Scientist: A tyrosine on a strand of the target, a bacterial TIGR01741 family protein, meets both a helix and a strand of this 94-residue minibinder.

The target sequence is: MTFEEKQSEMYNKIANEISGMIPVEWEKVYTIAYLDDEGGEVVFNYTKPGSDELNYYTDISRDYNISEKIFDDLWMNLYYLFMNLRDLFK

The starting binder is: SGLIIRRYIIPVPALPPDITDEELKELIEELKEQFREQRKEERGGEEDPVGQDKLEKQIEKMVKDIREMARQGDKSEYFIMIIQIIPDLEALLQ

In silico complex, binder last:
Amino acid sequence: MTFEEKQSEMYNKIANEISGMIPVEWEKVYTIAYLDDEGGEVVFNYTKPGSDELNYYTDISRDYNISEKIFDDLWMNLYYLFMNLRDLFK
Amino acid sequence: SGLIIRRYIIPVPALPPDITDEELKELIEELKEQFREQRKEERGGEEDPVGQDKLEKQIEKMVKDIREMARQGDKSEYFIMIIQIIPDLEALLQ
């Protein structure tokens, strides 16, 4: 698998993970990470169809009554995907 | 698949712990410009104003967080990775 194919696979995994974390229809997702060797922060925001208003990932658990434990486990999967993506660029 | 994925990678150099506010503002503007150029290149020269101001504010916040960690002795280099995910409506309708 080429470097470009590995990158594309990682981007698709990240997209699928975020899609599974958003329990409603969405139109655009922006996900942003800043990472070093010891960790960092991963966030994402989304828009609903027909709106440019950004909805923050931190509100999903509260707004849709999803267990914080379940959501945090999903977030950890996303975090590890970003760490793996970062490793491709080192 | 039925998704369009756009990605942008903005490396942040290790910050001196004594970086001044003026120097930090200059760095932040340079990083925002790198993001604008990458976003313009990804779209074939076409600007995309949707979400741009919010994303640039996120870059600024992240650099300020990195500056605070540098003041506490952190000498790390960071990558800011931005991924935009949108549905490909033409592909989904096929």
């Amino acid at each position: 698998m080429t470097f470009e194919e590995k990158q594309s696979e990682m981007y698709n995994k990240i997209a699928n993970e975020i899609s599974g974390m958003i329990p409603v229809e969405w139109e655009k997702v922006y996900t942003i990470a800043y990472l070093d060797d010891e960790g960092g922060e991963v966030v994402f925001n989304y828009t609903k169809p027909g709106s440019d208003e950004l909805n923050y990932y931190t509100d999903i658990s509260r707004d849709y009554n999803i267990s914080e434990k379940i959501f945090d486990d999903l977030w950890m999967n996303l975090y590890y995907l970003f760490m793996n993506l970062r490793d491709l660029f080192k | 698949s039925g998704l369009i994925i756009r990605r942008y990678i903005i490396p942040v150099p290790a910050l001196p712990p004594d970086i001044t506010d003026e120097e930090l503002k200059e760095l932040i503007e340079e990083l925002k410009e790198q993001f604008r150029e990458q976003r313009k290149e990804e779209r074939g020269g076409e600007e995309d104003p949707v979400g741009q101001d919010k994303l640039e504010k996120q870059i600024e916040k992240m650099v300020k967080d990195i500056r605070e960690m540098a003041r506490q002795g952190d000498k790390s280099e960071y990558f800011i990775m931005i991924i935009q995910i949108i549905p490909d409506l033409e592909a989904l309708l096929q």

How is the site arranged around that tyrosine?

Colleague: That is target Y30. The binder's second strand pairs with the target strand carrying it, through backbone hydrogen bonds to V29, T31, A33 and L35. The binder's second helix lies across target Y30, I32 and Y34, and its first strand reaches target Y11, N12 and F89. All structures and outcomes here are computed predictions, with no experimental test behind them.

Scientist: For the first round, is binding tighter or looser after F79L?

Colleague: Tighter, in the prediction, and this becomes the current lead. On the binder's second strand, leucine keeps the backbone hydrogen bond to target L35 and adds contact with target F89, so it may fit that hydrophobic spot more easily here. Binder K54 also gains a hydrogen bond to target N45, so the benefit need not be local.

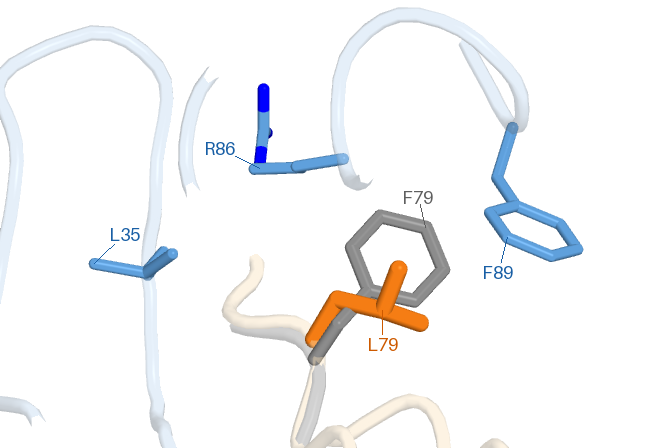
F79L beside target L35, R86 and F89, with the old side chain gray, the new one orange and target residues blue. Here and below, any dashes link polar atoms that lie close in one sampled model; some don't hold up in repeat predictions, and the text doesn't count them.

Scientist: How does binding shift, if at all, with G51Y?

Colleague: Predicted binding shifts sharply downward. This glycine in the binder's second helix only grazes target Y30. The tyrosine variant cannot be placed reliably, so its contacts are unknown, but a large ring may simply have no room.

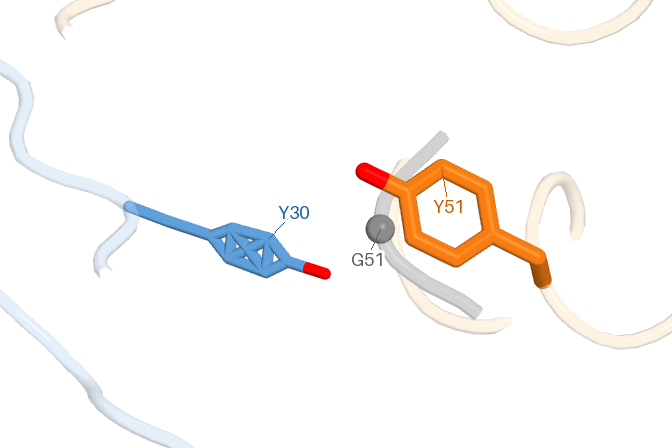
G51Y near target Y30, with the variant laid onto the earlier design's pose.

Scientist: Does the binder attach better after S1Y/I83V?

Colleague: No, it is predicted to attach far less well. Binder position 1 makes no lasting target contact with either residue. On the second strand, I83 nestles among target Y11, I14, T31 and F82, and the shorter valine no longer reaches I14. An underfilled pocket is a plausible cause, though the two changes are not separated.

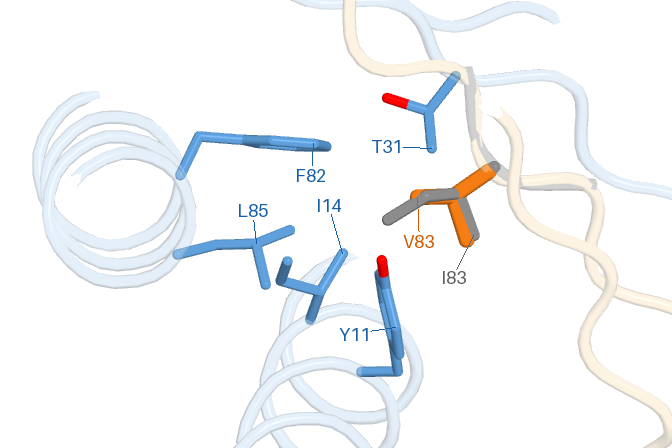
I83V among target Y11, I14, T31, F82 and L85.

Scientist: How would I9P change engagement with the target?

Colleague: It greatly weakens modelled engagement. I9, on the binder's first strand, rests against target F89, and the proline variant has no trustworthy bound arrangement. Proline lacks a backbone NH and restricts backbone shape, so it may distort the strand here.

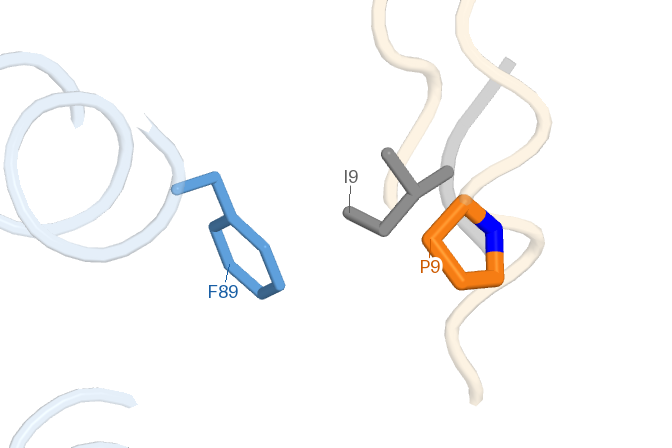
I9P near target F89, with the variant laid onto the earlier design's pose.

Scientist: Is Q84W affinity-enhancing, affinity-reducing or neutral?

Colleague: Strongly affinity-reducing, as computed. The second-strand glutamine lies against target Y30, whereas tryptophan lies against target K28, and the binder's helix loses some packing on target D52 and Y34. The bulky ring probably cannot occupy the glutamine's place.

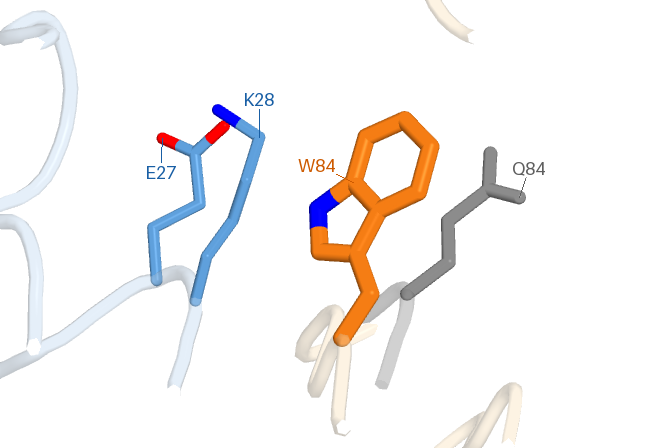
Q84W near target E27 and K28, with the old binder laid onto the new pose.

Scientist: Tighter or looser after K54L?

Colleague: Much tighter, by prediction, and it joins F79L in the current lead. The lysine on the binder's second helix hydrogen-bonds to target N45 and touches the target's own L54. Leucine gives up that bond, keeps touching both residues and adds target Y30. This patch seems to value nonpolar packing above the charged group's hydrogen bond.

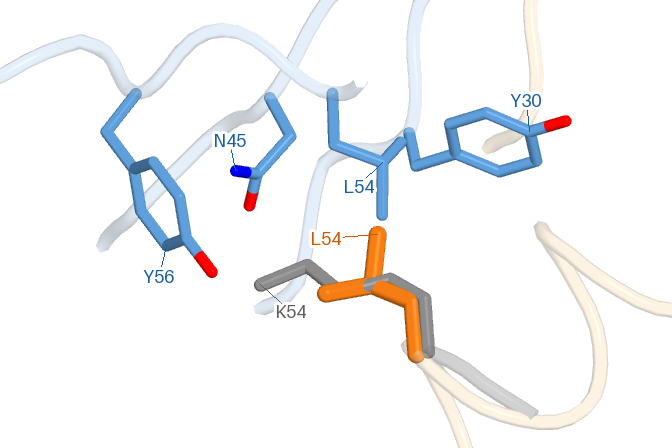
Binder K54L beside target Y30, N45, L54 and Y56.

Scientist: Which way, if either, does binding shift with I83E?

Colleague: Far downward, in the model. Glutamate retains the backbone bond to target T31 and contact with target Y11 and I14, but loses F82. Burying a carboxylate among these largely hydrophobic side chains is likely to be costly.

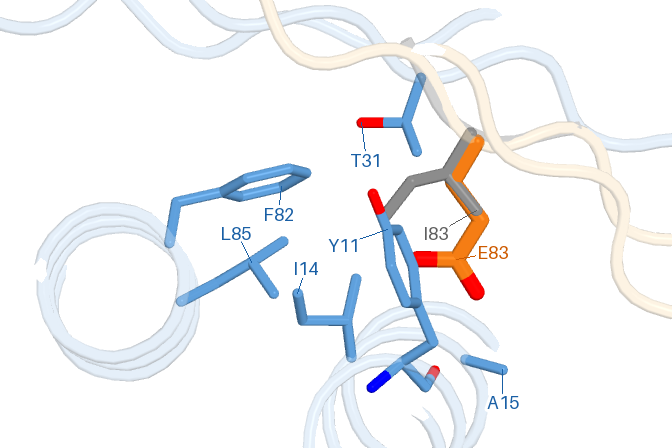
I83E among target Y11, I14, A15, T31, F82 and L85.

Scientist: After G51K, does the binder attach better than before?

Colleague: No, it is expected to attach far less well. Unlike glycine, lysine presses against target Y30 and L54 and hydrogen-bonds to the backbone of target D52. However, binder D48 and L54 both lose their packing on Y30. As with tyrosine, a large side chain here seems to crowd the interface.

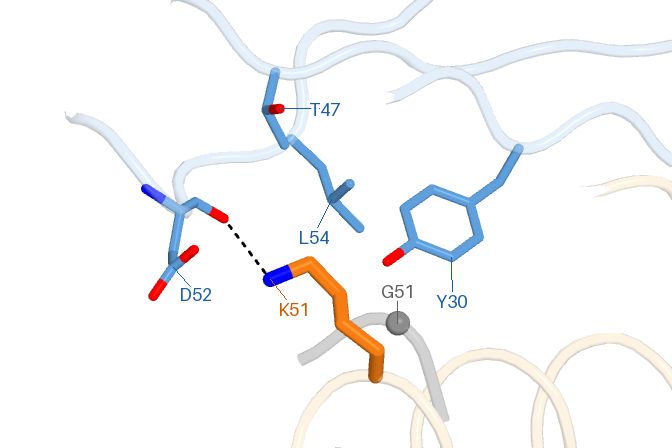
G51K beside target Y30, T47, D52 and L54.

Scientist: What would M62L/M81I do to engagement?

Colleague: The pair weakens predicted engagement. On the binder's helix, leucine 62 keeps target I32 and Y34 but loses A33. On its second strand, isoleucine 81 keeps target F82, L85 and R86 but loses L35. Binder D65 also loses its hydrogen bond to target Y34. Both replacements have less reach than methionine, but this round cannot assign the loss to either.

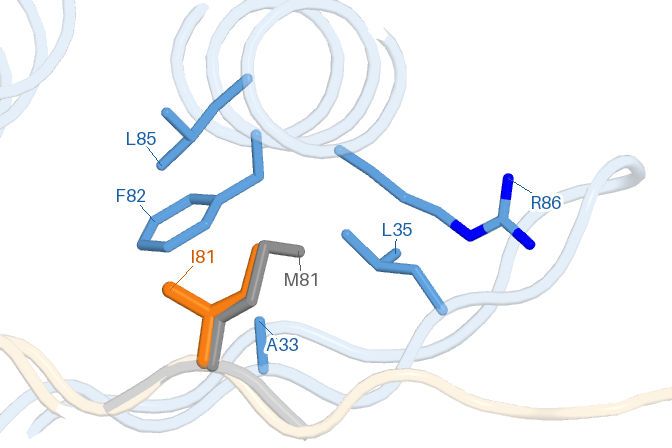
M81I among target A33, L35, F82, L85 and R86.

Scientist: How would you classify M81V for affinity?

Colleague: Neutral in the prediction, so the current lead stays. Valine preserves the backbone bond to target A33 and contact with F82, while giving up target L35, L85 and R86. Methionine's long reach appears dispensable, perhaps because a beta-branched residue compensates by suiting the strand.

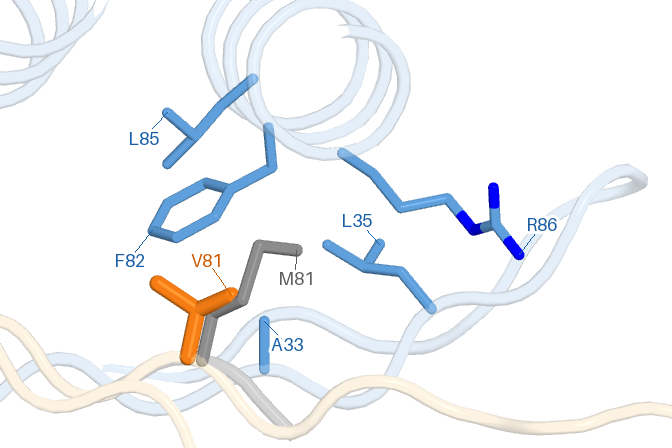
M81V among target A33, L35, F82, L85 and R86.

Scientist: Is binding tighter or looser with R7L?

Colleague: Neither, really, as modelled, and it is not kept. The arginine on the binder's first strand leans on target Y11. Leucine adds target Q7 and F89, but binder L79 loses F89, which may amount to an even trade.

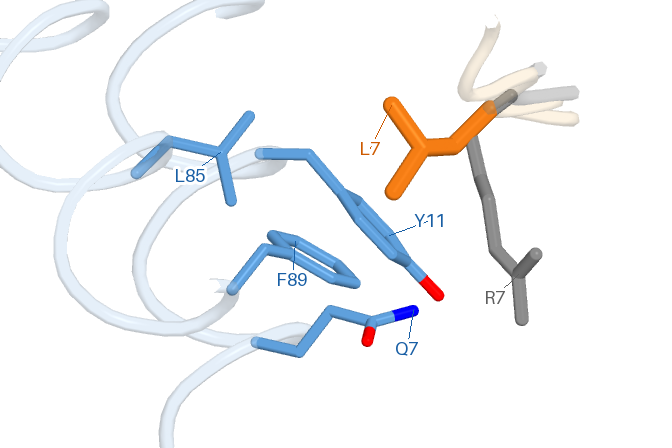
Binder R7L near target Q7, Y11, L85 and F89.

Scientist: Does binding shift with Q84E?

Colleague: Predicted binding shifts upward, and the change enters the current lead. Both side chains rest against target Y30, so the contacts do not explain the gain. Glutamate is about glutamine's size, unlike tryptophan, and its charge might complement nearby target K28, though no salt bridge appears between them.

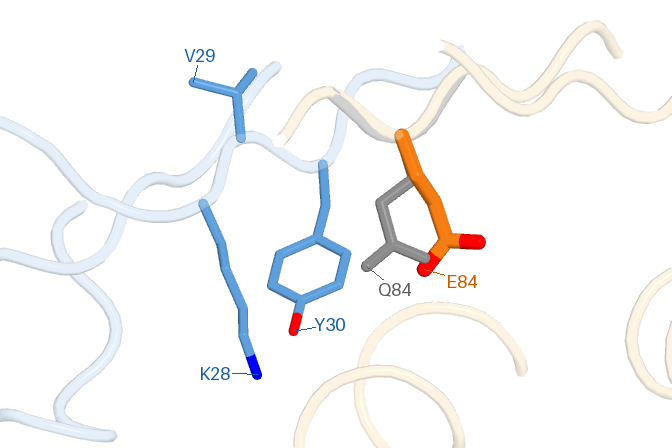
Q84E beside target K28, V29 and Y30.

Scientist: Does R7P/P87Y make the binder attach better?

Colleague: No, it is predicted to attach about as before, and the pair is set aside. Proline at binder position 7 still touches target Y11. At the end of the second strand, tyrosine 87 adds contact with target W26 and a backbone hydrogen bond to target E27, which P87 only touches. These extra contacts bring the pair no clear advantage.

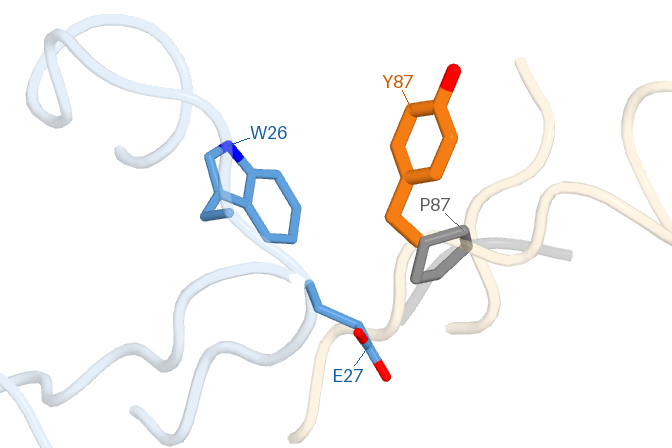
P87Y beside target W26 and E27.

Scientist: How would L79F affect engagement?

Colleague: It leaves computed engagement about unchanged, so L79 stays. Leucine has a backbone bond to target L35 and contacts target R86 and F89, while phenylalanine only brushes them. The contacts do not explain why this reversal costs so little. Leucine's earlier advantage may depend on the surrounding sequence.

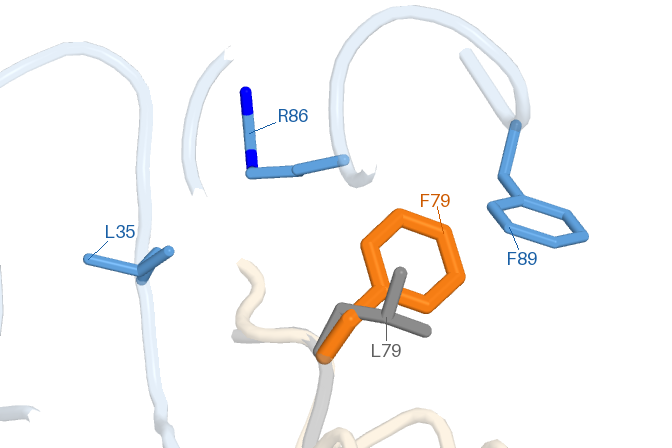
L79F beside target L35, R86 and F89.

Scientist: Would you call I9W/D48F enhancing, reducing or neutral?

Colleague: Strongly affinity-reducing, by prediction. Tryptophan 9 keeps target F89 and adds Y11 and L85. In a binder loop, D48 forms a salt bridge with target K28 and a hydrogen bond to target Y30, and phenylalanine loses both. That loss is a plausible cause, but the tryptophan could also contribute.

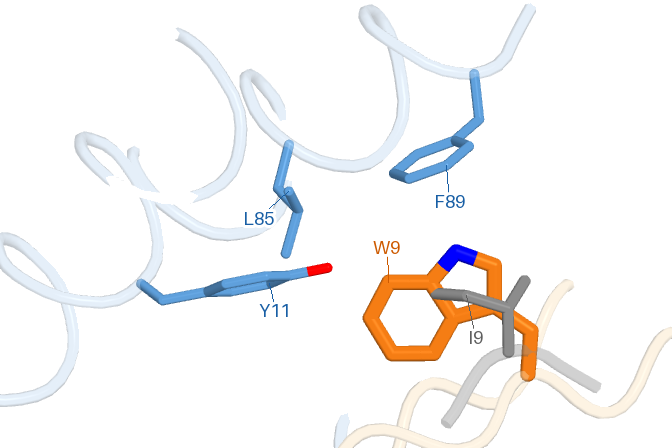
I9W near target Y11, L85 and F89.

Scientist: Tighter or looser after R7A?

Colleague: Neither, in the model, and the current lead stands. Even alanine maintains contact with target Y11, and binder I5 picks up target A15. Arginine's length and charge appear to contribute little.

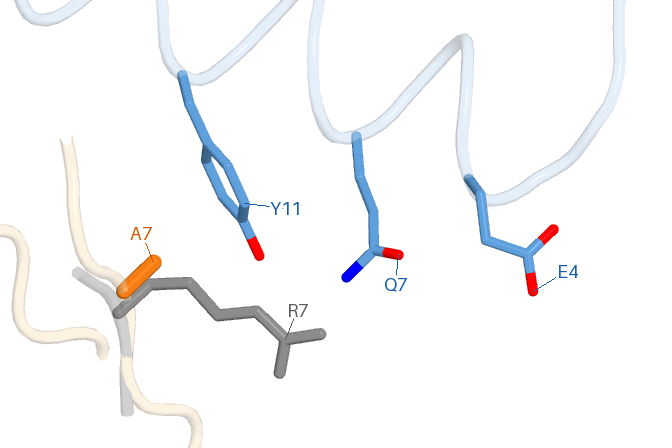
Binder R7A near target E4, Q7 and Y11.

Scientist: What shift in binding, if any, comes with D48V?

Colleague: A large downward shift is predicted. Valine has no stable hold on the target, so the bonds to target K28 and Y30 vanish, and binder V50 loses target D52 and L54. This round isolates position 48 and suggests that its carboxylate anchors the loop in a way nonpolar residues cannot.

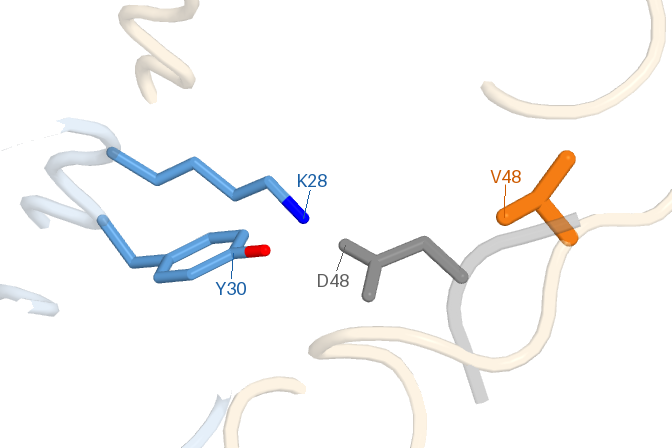
D48V near target K28 and Y30.

Scientist: Does the binder attach better after R7P/M81I?

Colleague: Yes, it is predicted to attach better, and this becomes the current lead. Proline 7 keeps target Y11, while isoleucine 81 keeps the backbone bond to target A33 and packing on F82, L85 and R86, losing L35. Binder L3 and P87 both gain target W26, so a small resettling of the strands may help. Neither change earns the credit alone, since R7P also belongs to a neutral pair and M81I to an unfavorable one.

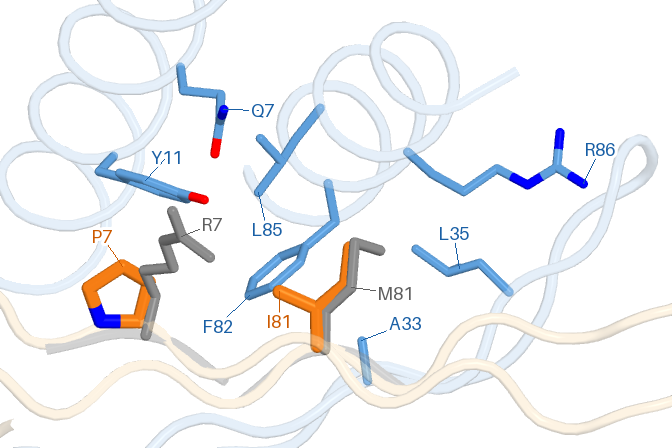
Binder R7P/M81I with target Q7, Y11, A33, L35, F82, L85 and R86.

Scientist: Which design ranks best overall?

Colleague: That one, carrying R7P/K54L/F79L/M81I/Q84E. Its predicted binding is far better than the starting binder's, and its interface is modelled with confidence.

Its sequence is: SGLIIRPYIIPVPALPPDITDEELKELIEELKEQFREQRKEERGGEEDPVGQDLLEKQIEKMVKDIREMARQGDKSEYLIIIIEIIPDLEALLQ

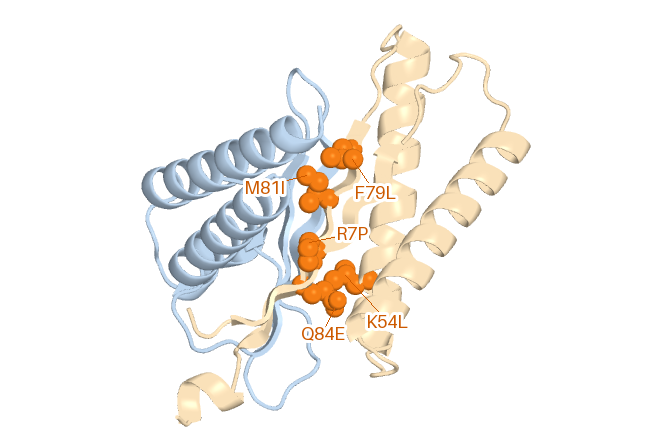
The whole final complex, with the target pale blue, the binder pale orange and side chains that differ from the start as orange spheres.

Scientist: So what does this target want from a binder?

Colleague: The predictions favor a strand whose positions 79, 81, 83 and 85 pair with the target's backbone and present hydrophobic side chains toward its helices. Isoleucine suits binder position 83, where glutamate fares badly, as does a pair containing valine. Positions 79 and 81 tolerate some nonpolar variation, and binder position 7 accepts very different residues.

Around target Y30, they favor a binder with aspartate at 48 to bridge to target K28, glycine at 51 to leave room, leucine at 54 for nonpolar packing and glutamate at 84. They argue against nonpolar replacements at 48, large side chains at 51, tryptophan at 84 and proline at 9. They also caution against gaining a new contact at the expense of those its neighbors already make.